Scientist: The target is a ubiquitin-like domain-containing protein from Paenibacillaceae.

Target sequence: MIFLYVYEQGNPPALCLPVNPEDKWAEFKQVIGGLYKLNADEAKMTYFDEPFTPQDDRTLAELGIKHKGLLKIVG

Starting nanobody, numbered sequentially: DVQLQESGGGLVQAGGSLRLSCAASGSILSMIAVGWWRQAPGKEREFVARIYKGDITSLADSVKGRFTISIDSAENTLALQMNRLKPEDTAVYYCFAFDDDEYWGQGTQVTVSS

Co-folded model of the target and the binder:
């Protein structure tokens, strides 16, 4: 289990989410969509302020997400 | 401060079913995540199932199709329905909740005999 910080631009504070590195993006994006009431497929995101364009079939680990990572929803 | 208490563990034959319950002193629906983890003797505690705030669920691959996680909001309890149990499911099962701090129950023993 690792912790991922998720932040919606202009909407503090960040949430700290317990996640598993093995989780697939297809499943985890539903968590983001449900928590922020948005369409995760259409949301623009950054990871540590770098553009982040995930694929549904990749794990969080394969996407480079690490413990105490910062995922921002920017648009 | 949230206190968690598991119940429903016991001895069951392979192929059988058990239902675990976790009572919470605070609102389960207000947690960012609630779930179940387990620890077999000599192994690290491992993820079993989790519900994120709302109804977004995740299960470990080893239990998909056999276990179901649910919340009873009226009773403020978290449940784990375990079907088609196997000897490798034998472990102490822990209730877990997270909001800003981690909350863990004391655990309930599940033993699956062949």
């Amino acid at each position: 289990m690792i912790f991922l910080y998720v932040y919606e631009q202009g909407n503090p504070p960040a949430l700290c989410l317990p996640v598993n590195p093995e989780d697939k993006w297809a499943e985890f994006k539903q968590v983001i969509g449900g928590l922020y009431k948005l369409n995760a497929d259409e949301a623009k995101m950054t990871y540590f302020d770098e553009p982040f364009t995930p694929q549904d079939d990749r794990t969080l680990a394969e996407l480079g997400i690490k413990h105490k990572g910062l995922l921002k929803i920017v648009g | 401060d949230v206190q968690l208490q598991e119940s429903g563990g016991g001895l069951v034959q392979a192929g059988g079913s058990l239902r675990l319950s976790c009572a919470a002193s605070g609102s389960i629906l207000s947690m960012i995540a609630v779930g179940w983890w387990r620890q077999a003797p000599g192994k690290e505690r491992e993820f079993v199932a989790r519900i994120y705030k709302g109804d977004i669920t995740s299960l470990a691959d080893s239990v998909k199709g056999r276990f179901t996680i649910s919340i009873d909001s009226a009773e403020n309890t978290l449940a784990l329905q375990m079907n088609r149990l196997k000897p490798e499911d034998t472990a102490v099962y822990y209730c877990f909740a997270f909001d800003d701090d981690e909350y863990w129950g004391q655990g309930t023993q599940v033993t699956v005999s062949s």

Colleague: All structures and effects here come from comparing computed predictions, not from measurement.

Scientist: The first round is K53E. Would the binder hold the target more firmly?

Colleague: No, less firmly, the predictions say. The binder's Lys53, in CDR2, lies against Leu35 on the target's helix. With glutamate, no reliable pose emerges. Its shorter, negatively charged side chain may be a poorer neighbour for leucine.

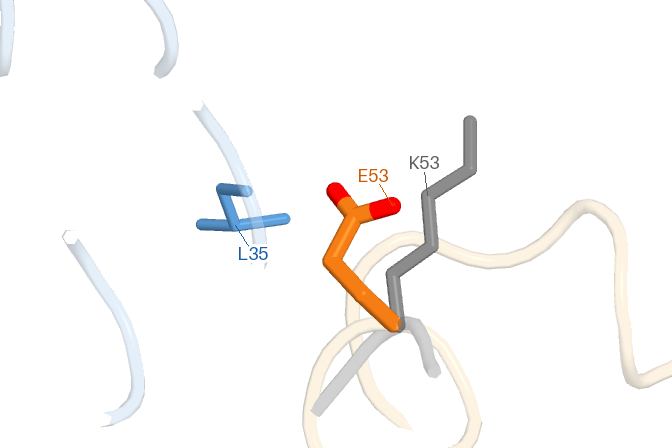
K53E laid onto the earlier pose near target Leu35, with the old side chain gray, the new orange and the target blue. Here and below, any dashes link polar atoms that lie close in one sampled model; a bond that most other predictions lack is treated as absent in the text.

Scientist: Rank R50Y/F96I against the running best, still the starting design.

Colleague: The running best is predicted to bind more strongly. Its Arg50 in CDR2 forms a salt bridge with target Asp23, and its Phe96 in CDR3 rests on target Met1. The variant's placement is uncertain, and losing either the charge or the ring could be responsible.

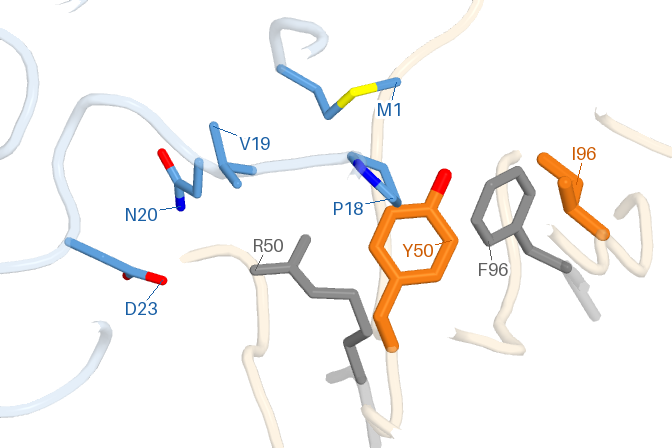
R50Y/F96I near target Met1, Pro18 and Asp23.

Scientist: Verdict on F96A alone?

Colleague: Detrimental, as modelled, with no dependable pose. Alanine removes the ring that meets target Met1, so that nonpolar contact seems to matter in its own right.

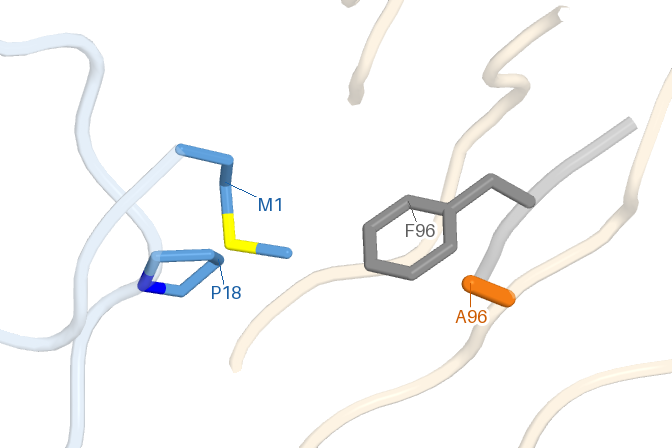
F96A near target Met1 and Pro18.

Scientist: Is I32T positive, negative or null for affinity?

Colleague: Most likely null, by prediction. The binder's Ile32 in CDR1 only grazes the target's strand at Cys16, Leu17 and Pro18, and threonine still brushes Cys16 and Leu17. Such light contact probably leaves room for a smaller, more polar residue. The running best stays.

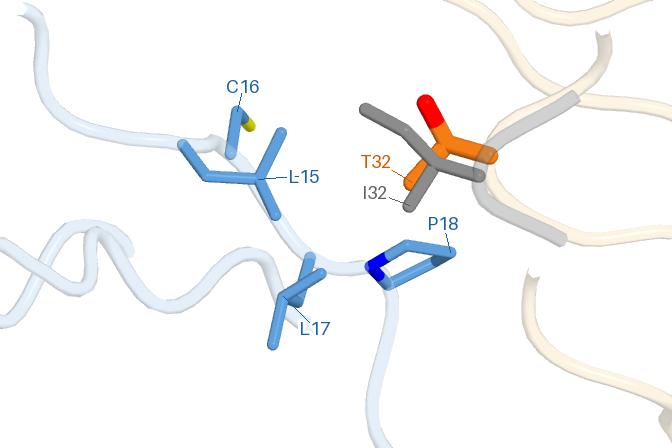
I32T beside target Cys16, Leu17 and Pro18.

Scientist: Would R50Y/F96L give a firmer hold?

Colleague: No, a looser one is expected, and the complex is not confidently placed. Tyrosine cannot make a salt bridge to target Asp23, and leucine offers target Met1 no flat ring. The two effects remain entangled.

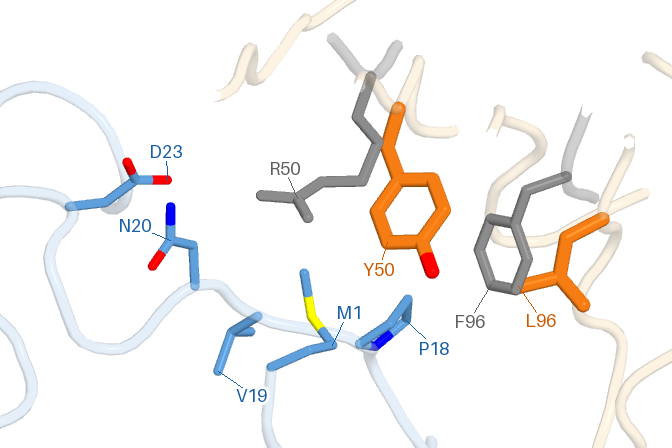
R50Y/F96L near target Met1, Pro18 and Asp23.

Scientist: Which binds more strongly, R50L/F98W or the running best?

Colleague: The running best, in the predictions. Its Phe98 in CDR3 nestles against target Phe3, Cys16 and Pro18. Tryptophan might crowd that spot, while leucine at binder position 50 has no charge for target Asp23. Without a trustworthy pose, neither explanation can be singled out.

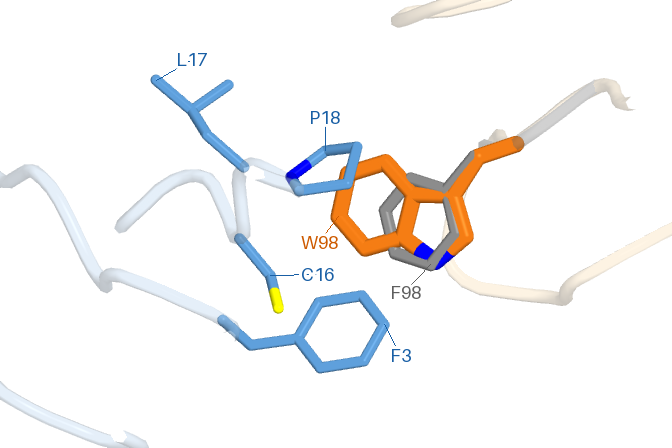
F98W laid onto the earlier pose near target Phe3, Cys16 and Pro18.

Scientist: What is the verdict on Y52Q?

Colleague: Predicted to be detrimental. The binder's Tyr52 in CDR2 hydrogen-bonds to the backbone of target Pro18 and packs against Pro18 and Val31, spanning strand and helix. The glutamine variant finds no convincing pose. Glutamine can also hydrogen-bond, so the missing aromatic surface is a plausible cause.

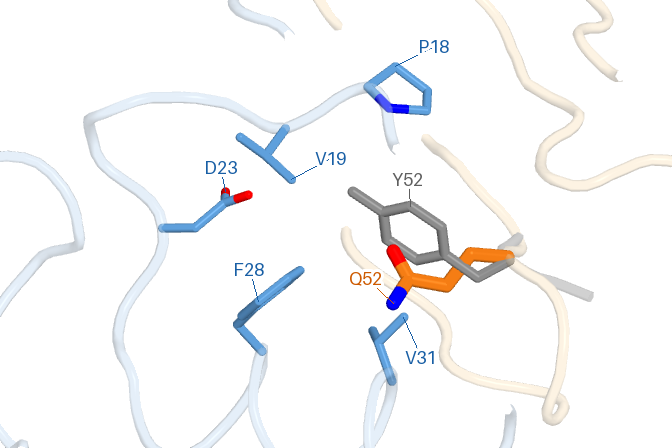
Y52Q laid onto the earlier pose near target Pro18 and Val31.

Scientist: How would you rate E102G for affinity?

Colleague: Probably negative, going by the model. The binder's Glu102 in CDR3 leans on target Phe3, presumably through its carbon stem. Glycine leaves the pose in doubt, perhaps because it removes that surface or makes the loop more flexible.

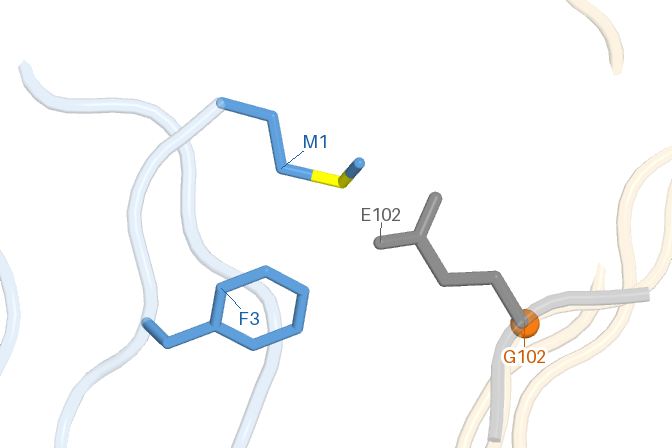
E102G near target Met1 and Phe3.

Scientist: With R50K, would the binder grip more tightly?

Colleague: No, the predicted grip is weaker, with no settled pose. Lysine keeps the positive charge facing target Asp23, but lacks arginine's reach and its flat group of hydrogen-bond donors. Charge alone seems insufficient here.

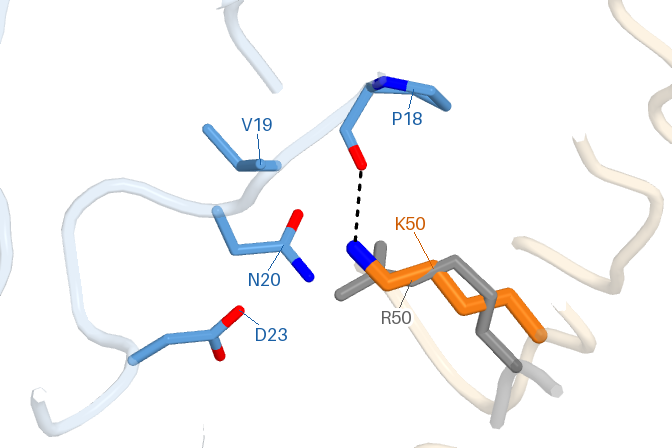
R50K near target Pro18, Asn20 and Asp23.

Scientist: Where does Y52W rank against the running best?

Colleague: They look equivalent in predicted strength. Tryptophan gives up the hydrogen bond to target Pro18, but still packs on Pro18 and Val31 and adds target Leu17 and Val19. The binder's Ala33 loses its contact with Pro18. Broader packing may offset those losses, and tyrosine is retained.

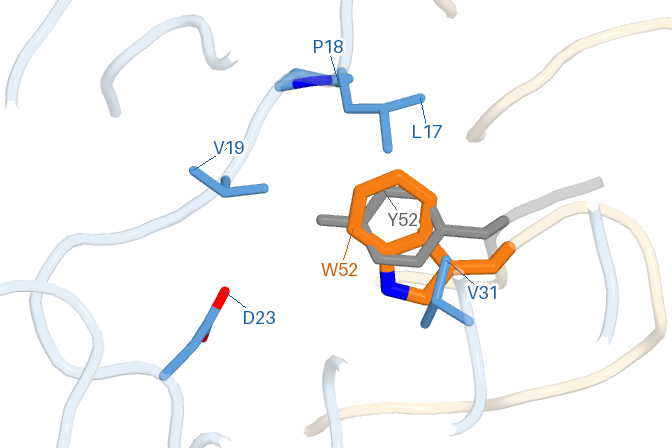
Y52W among target Leu17, Pro18, Val19 and Val31.

Scientist: Your verdict on I56V/T57A?

Colleague: Detrimental in this prediction. Both sit in the binder's CDR2, where Ile56 touches Gln30 and Val31 on the target's helix and Thr57 has no consistent contact. The variant has no reliable pose, so the contacts cannot say why these small trims hurt here.

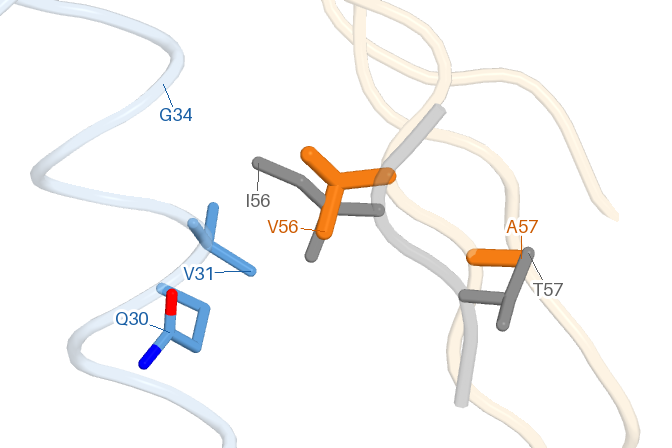
I56V/T57A near target Gln30, Val31 and Gly34.

Scientist: Rate Y52H/F98Y for affinity.

Colleague: Negative is the likely prediction, and the placement is unclear. Histidine offers target Pro18 and Val31 a smaller, more polar ring, while tyrosine adds a hydroxyl where the binder meets target Phe3, Cys16 and Pro18. Either could disturb largely nonpolar packing.

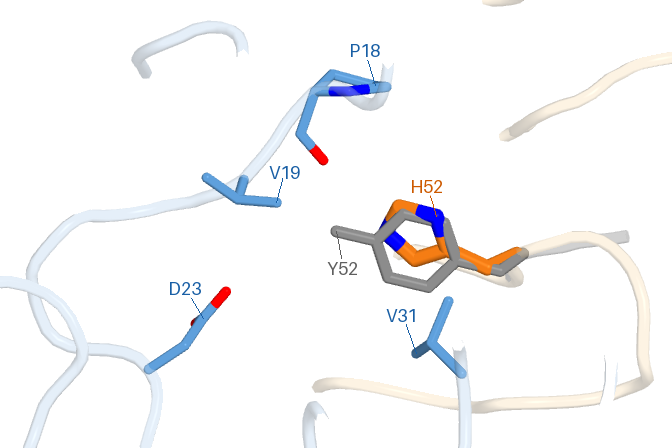
Y52H laid onto the earlier pose near target Pro18 and Val31.

Scientist: Would F96L/F98Q hold the target more firmly?

Colleague: No, less firmly as computed, without a credible pose. The binder loses the ring on target Met1 and the ring on target Phe3, Cys16 and Pro18 together. Smaller replacements, one of them polar, probably cover that patch poorly, though their shares are unknown.

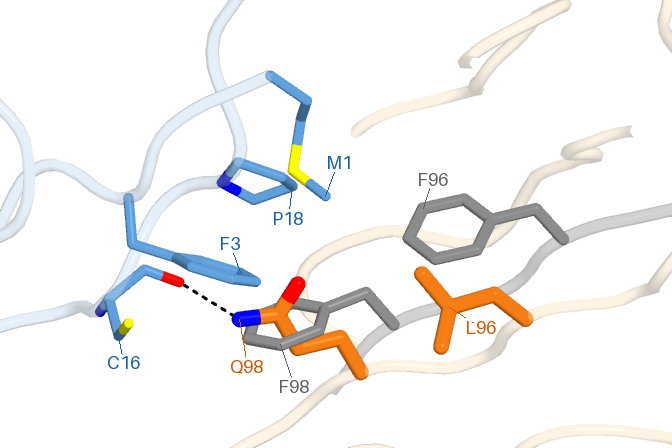
F96L/F98Q near target Met1, Phe3, Cys16 and Pro18.

Scientist: Rank S58I against the running best.

Colleague: The variant is predicted to be far stronger. The binder's Ser58 in CDR2 hardly reaches target Asp23, whereas isoleucine packs against Glu27 on the target's helix. The binder's Phe96 also gains contact with target Pro18, while its Tyr52 stops packing there. The larger side chain probably fills underused space, since even glutamate has a carbon stem to pack against. S58I becomes the running best.

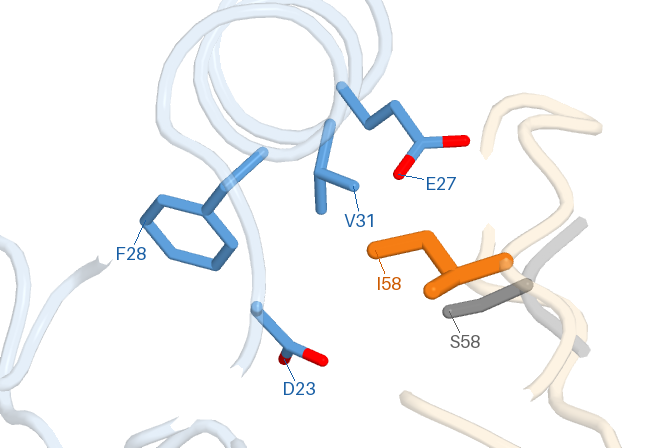
S58I near target Asp23, Glu27, Phe28 and Val31.

Scientist: On that background, what is the verdict on F96W?

Colleague: Detrimental, according to the prediction. Tryptophan touches target Met1 and Pro18 just as phenylalanine does, but the binder's framework Phe47 loses contact with target Asn20. The bigger ring may shift the binder's seating.

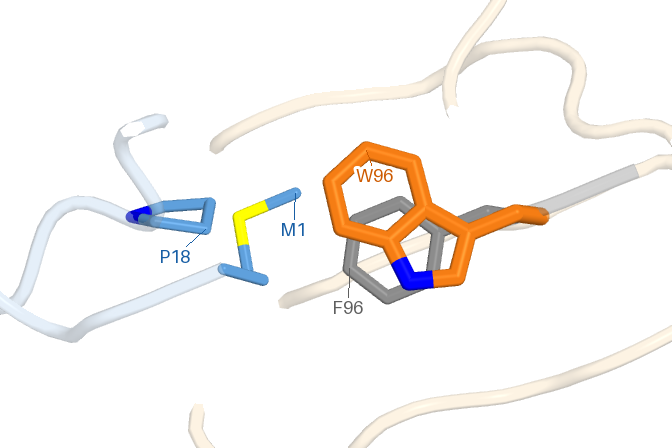
F96W beside target Met1 and Pro18.

Scientist: Is G54H/F96Q positive, negative or null?

Colleague: Most likely negative for predicted affinity. In CDR2, the binder's Gly54 only skims target Gly34, while histidine packs on target Gly34 and Leu35. But glutamine at 96 loses target Pro18 and scarcely meets Met1. The binder's Arg50 now lies against Pro18 without its salt bridge to target Asp23, and its Glu102 leaves target Phe3. These losses seem to outweigh the gains, though histidine's own effect is not isolated.

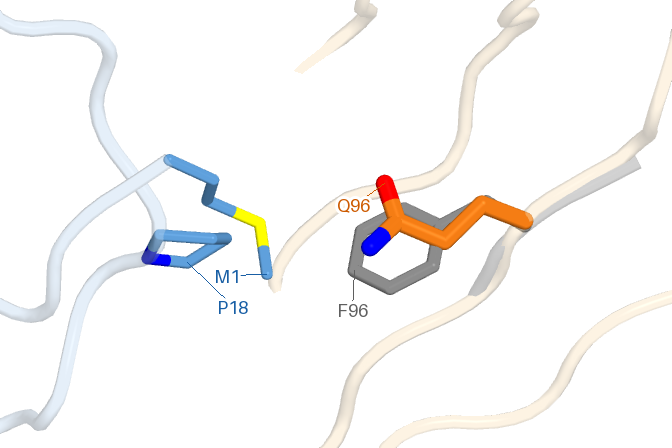
F96Q beside target Met1 and Pro18.

Scientist: Would G54M/I56L tighten the hold?

Colleague: No, it is expected to be about as firm as before. Methionine finds no lasting contact. Leucine keeps target Val31 but trades Gln30 for Gly34 and Leu35 along the helix. Elsewhere, binder Trp37 gains target Asn20, binder Tyr52 gains target Leu17, and binder Ile58 gains target Phe28. The added contacts bring no clear benefit, so the running best still carries only S58I.

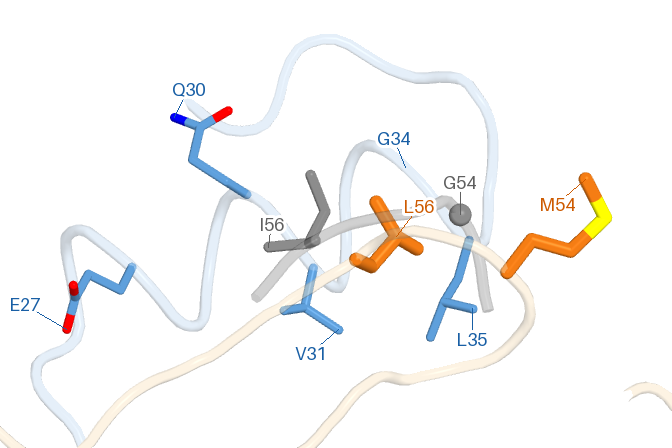
G54M/I56L near target Gln30, Val31, Gly34 and Leu35.

Scientist: Now rank I56V/T57A against the running best, this time with Ile58 in the binder.

Colleague: The variant is predicted to be stronger and becomes the running best. Valine keeps the packing on target Gln30 and Val31, alanine makes no consistent contact, and the binder's Arg50 gains target Val19. The same pair ranks worse with Ser58, so its effect depends on the background. Perhaps Ile58 anchors CDR2 enough for smaller neighbours to settle well, but neither mutation can take the credit alone.

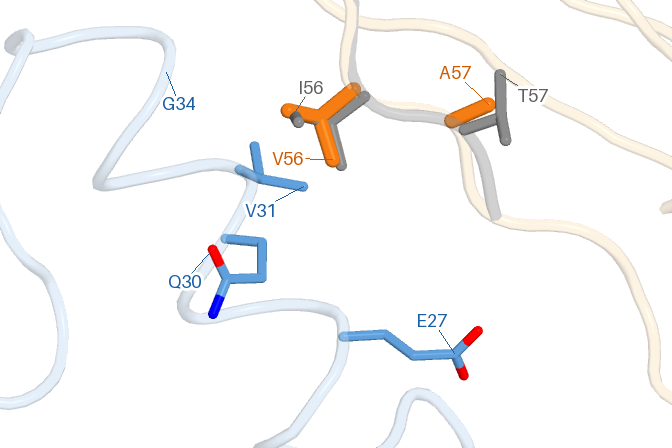
I56V/T57A near target Glu27, Gln30 and Val31.

Scientist: Which design is best overall?

Colleague: The one carrying I56V/T57A/S58I, which ranks far above the start and has a confidently predicted interface.

Final sequence: DVQLQESGGGLVQAGGSLRLSCAASGSILSMIAVGWWRQAPGKEREFVARIYKGDVAILADSVKGRFTISIDSAENTLALQMNRLKPEDTAVYYCFAFDDDEYWGQGTQVTVSS

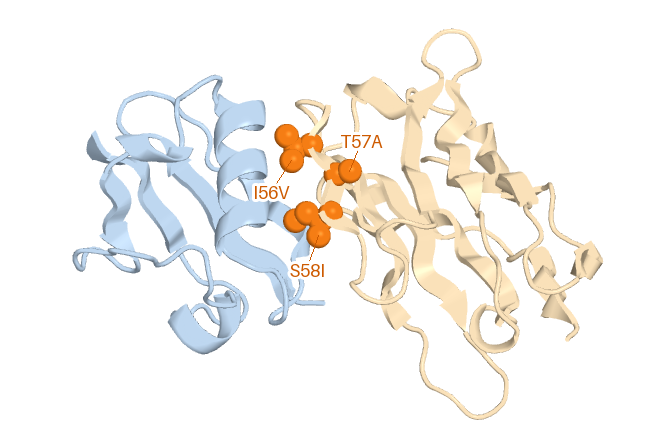
The final complex, with the target pale blue, the binder pale orange and side chains that differ from the start as orange spheres.

Scientist: So what does this target want from a binder?

Colleague: The predictions favor nonpolar side chains over its strands and helix, with charged partners for its acidic residues. In the binder's CDR3, they favor phenylalanine at 96 and 98, covering target Met1, Phe3, Cys16 and Pro18, with Glu102 beside target Phe3. The evidence is firmer at 96, since 98 never changes alone.

In CDR2, they favor arginine at 50, which in the final design pairs with target Asp23 and hydrogen-bonds to the backbone of target Pro18. Position 52 suits a large aromatic, tyrosine or tryptophan. Isoleucine at 58 gives the largest gain and ends up against target Asp23, Glu27 and Val31, while the binder's framework Lys64 forms a salt bridge with Glu27. Valine at 56 with alanine at 57 is favored once Ile58 is present.

The predictions argue against making binder Phe96 smaller or larger, replacing Arg50 even with lysine, and placing glutamine at 52, glutamate at 53 or glycine at 102.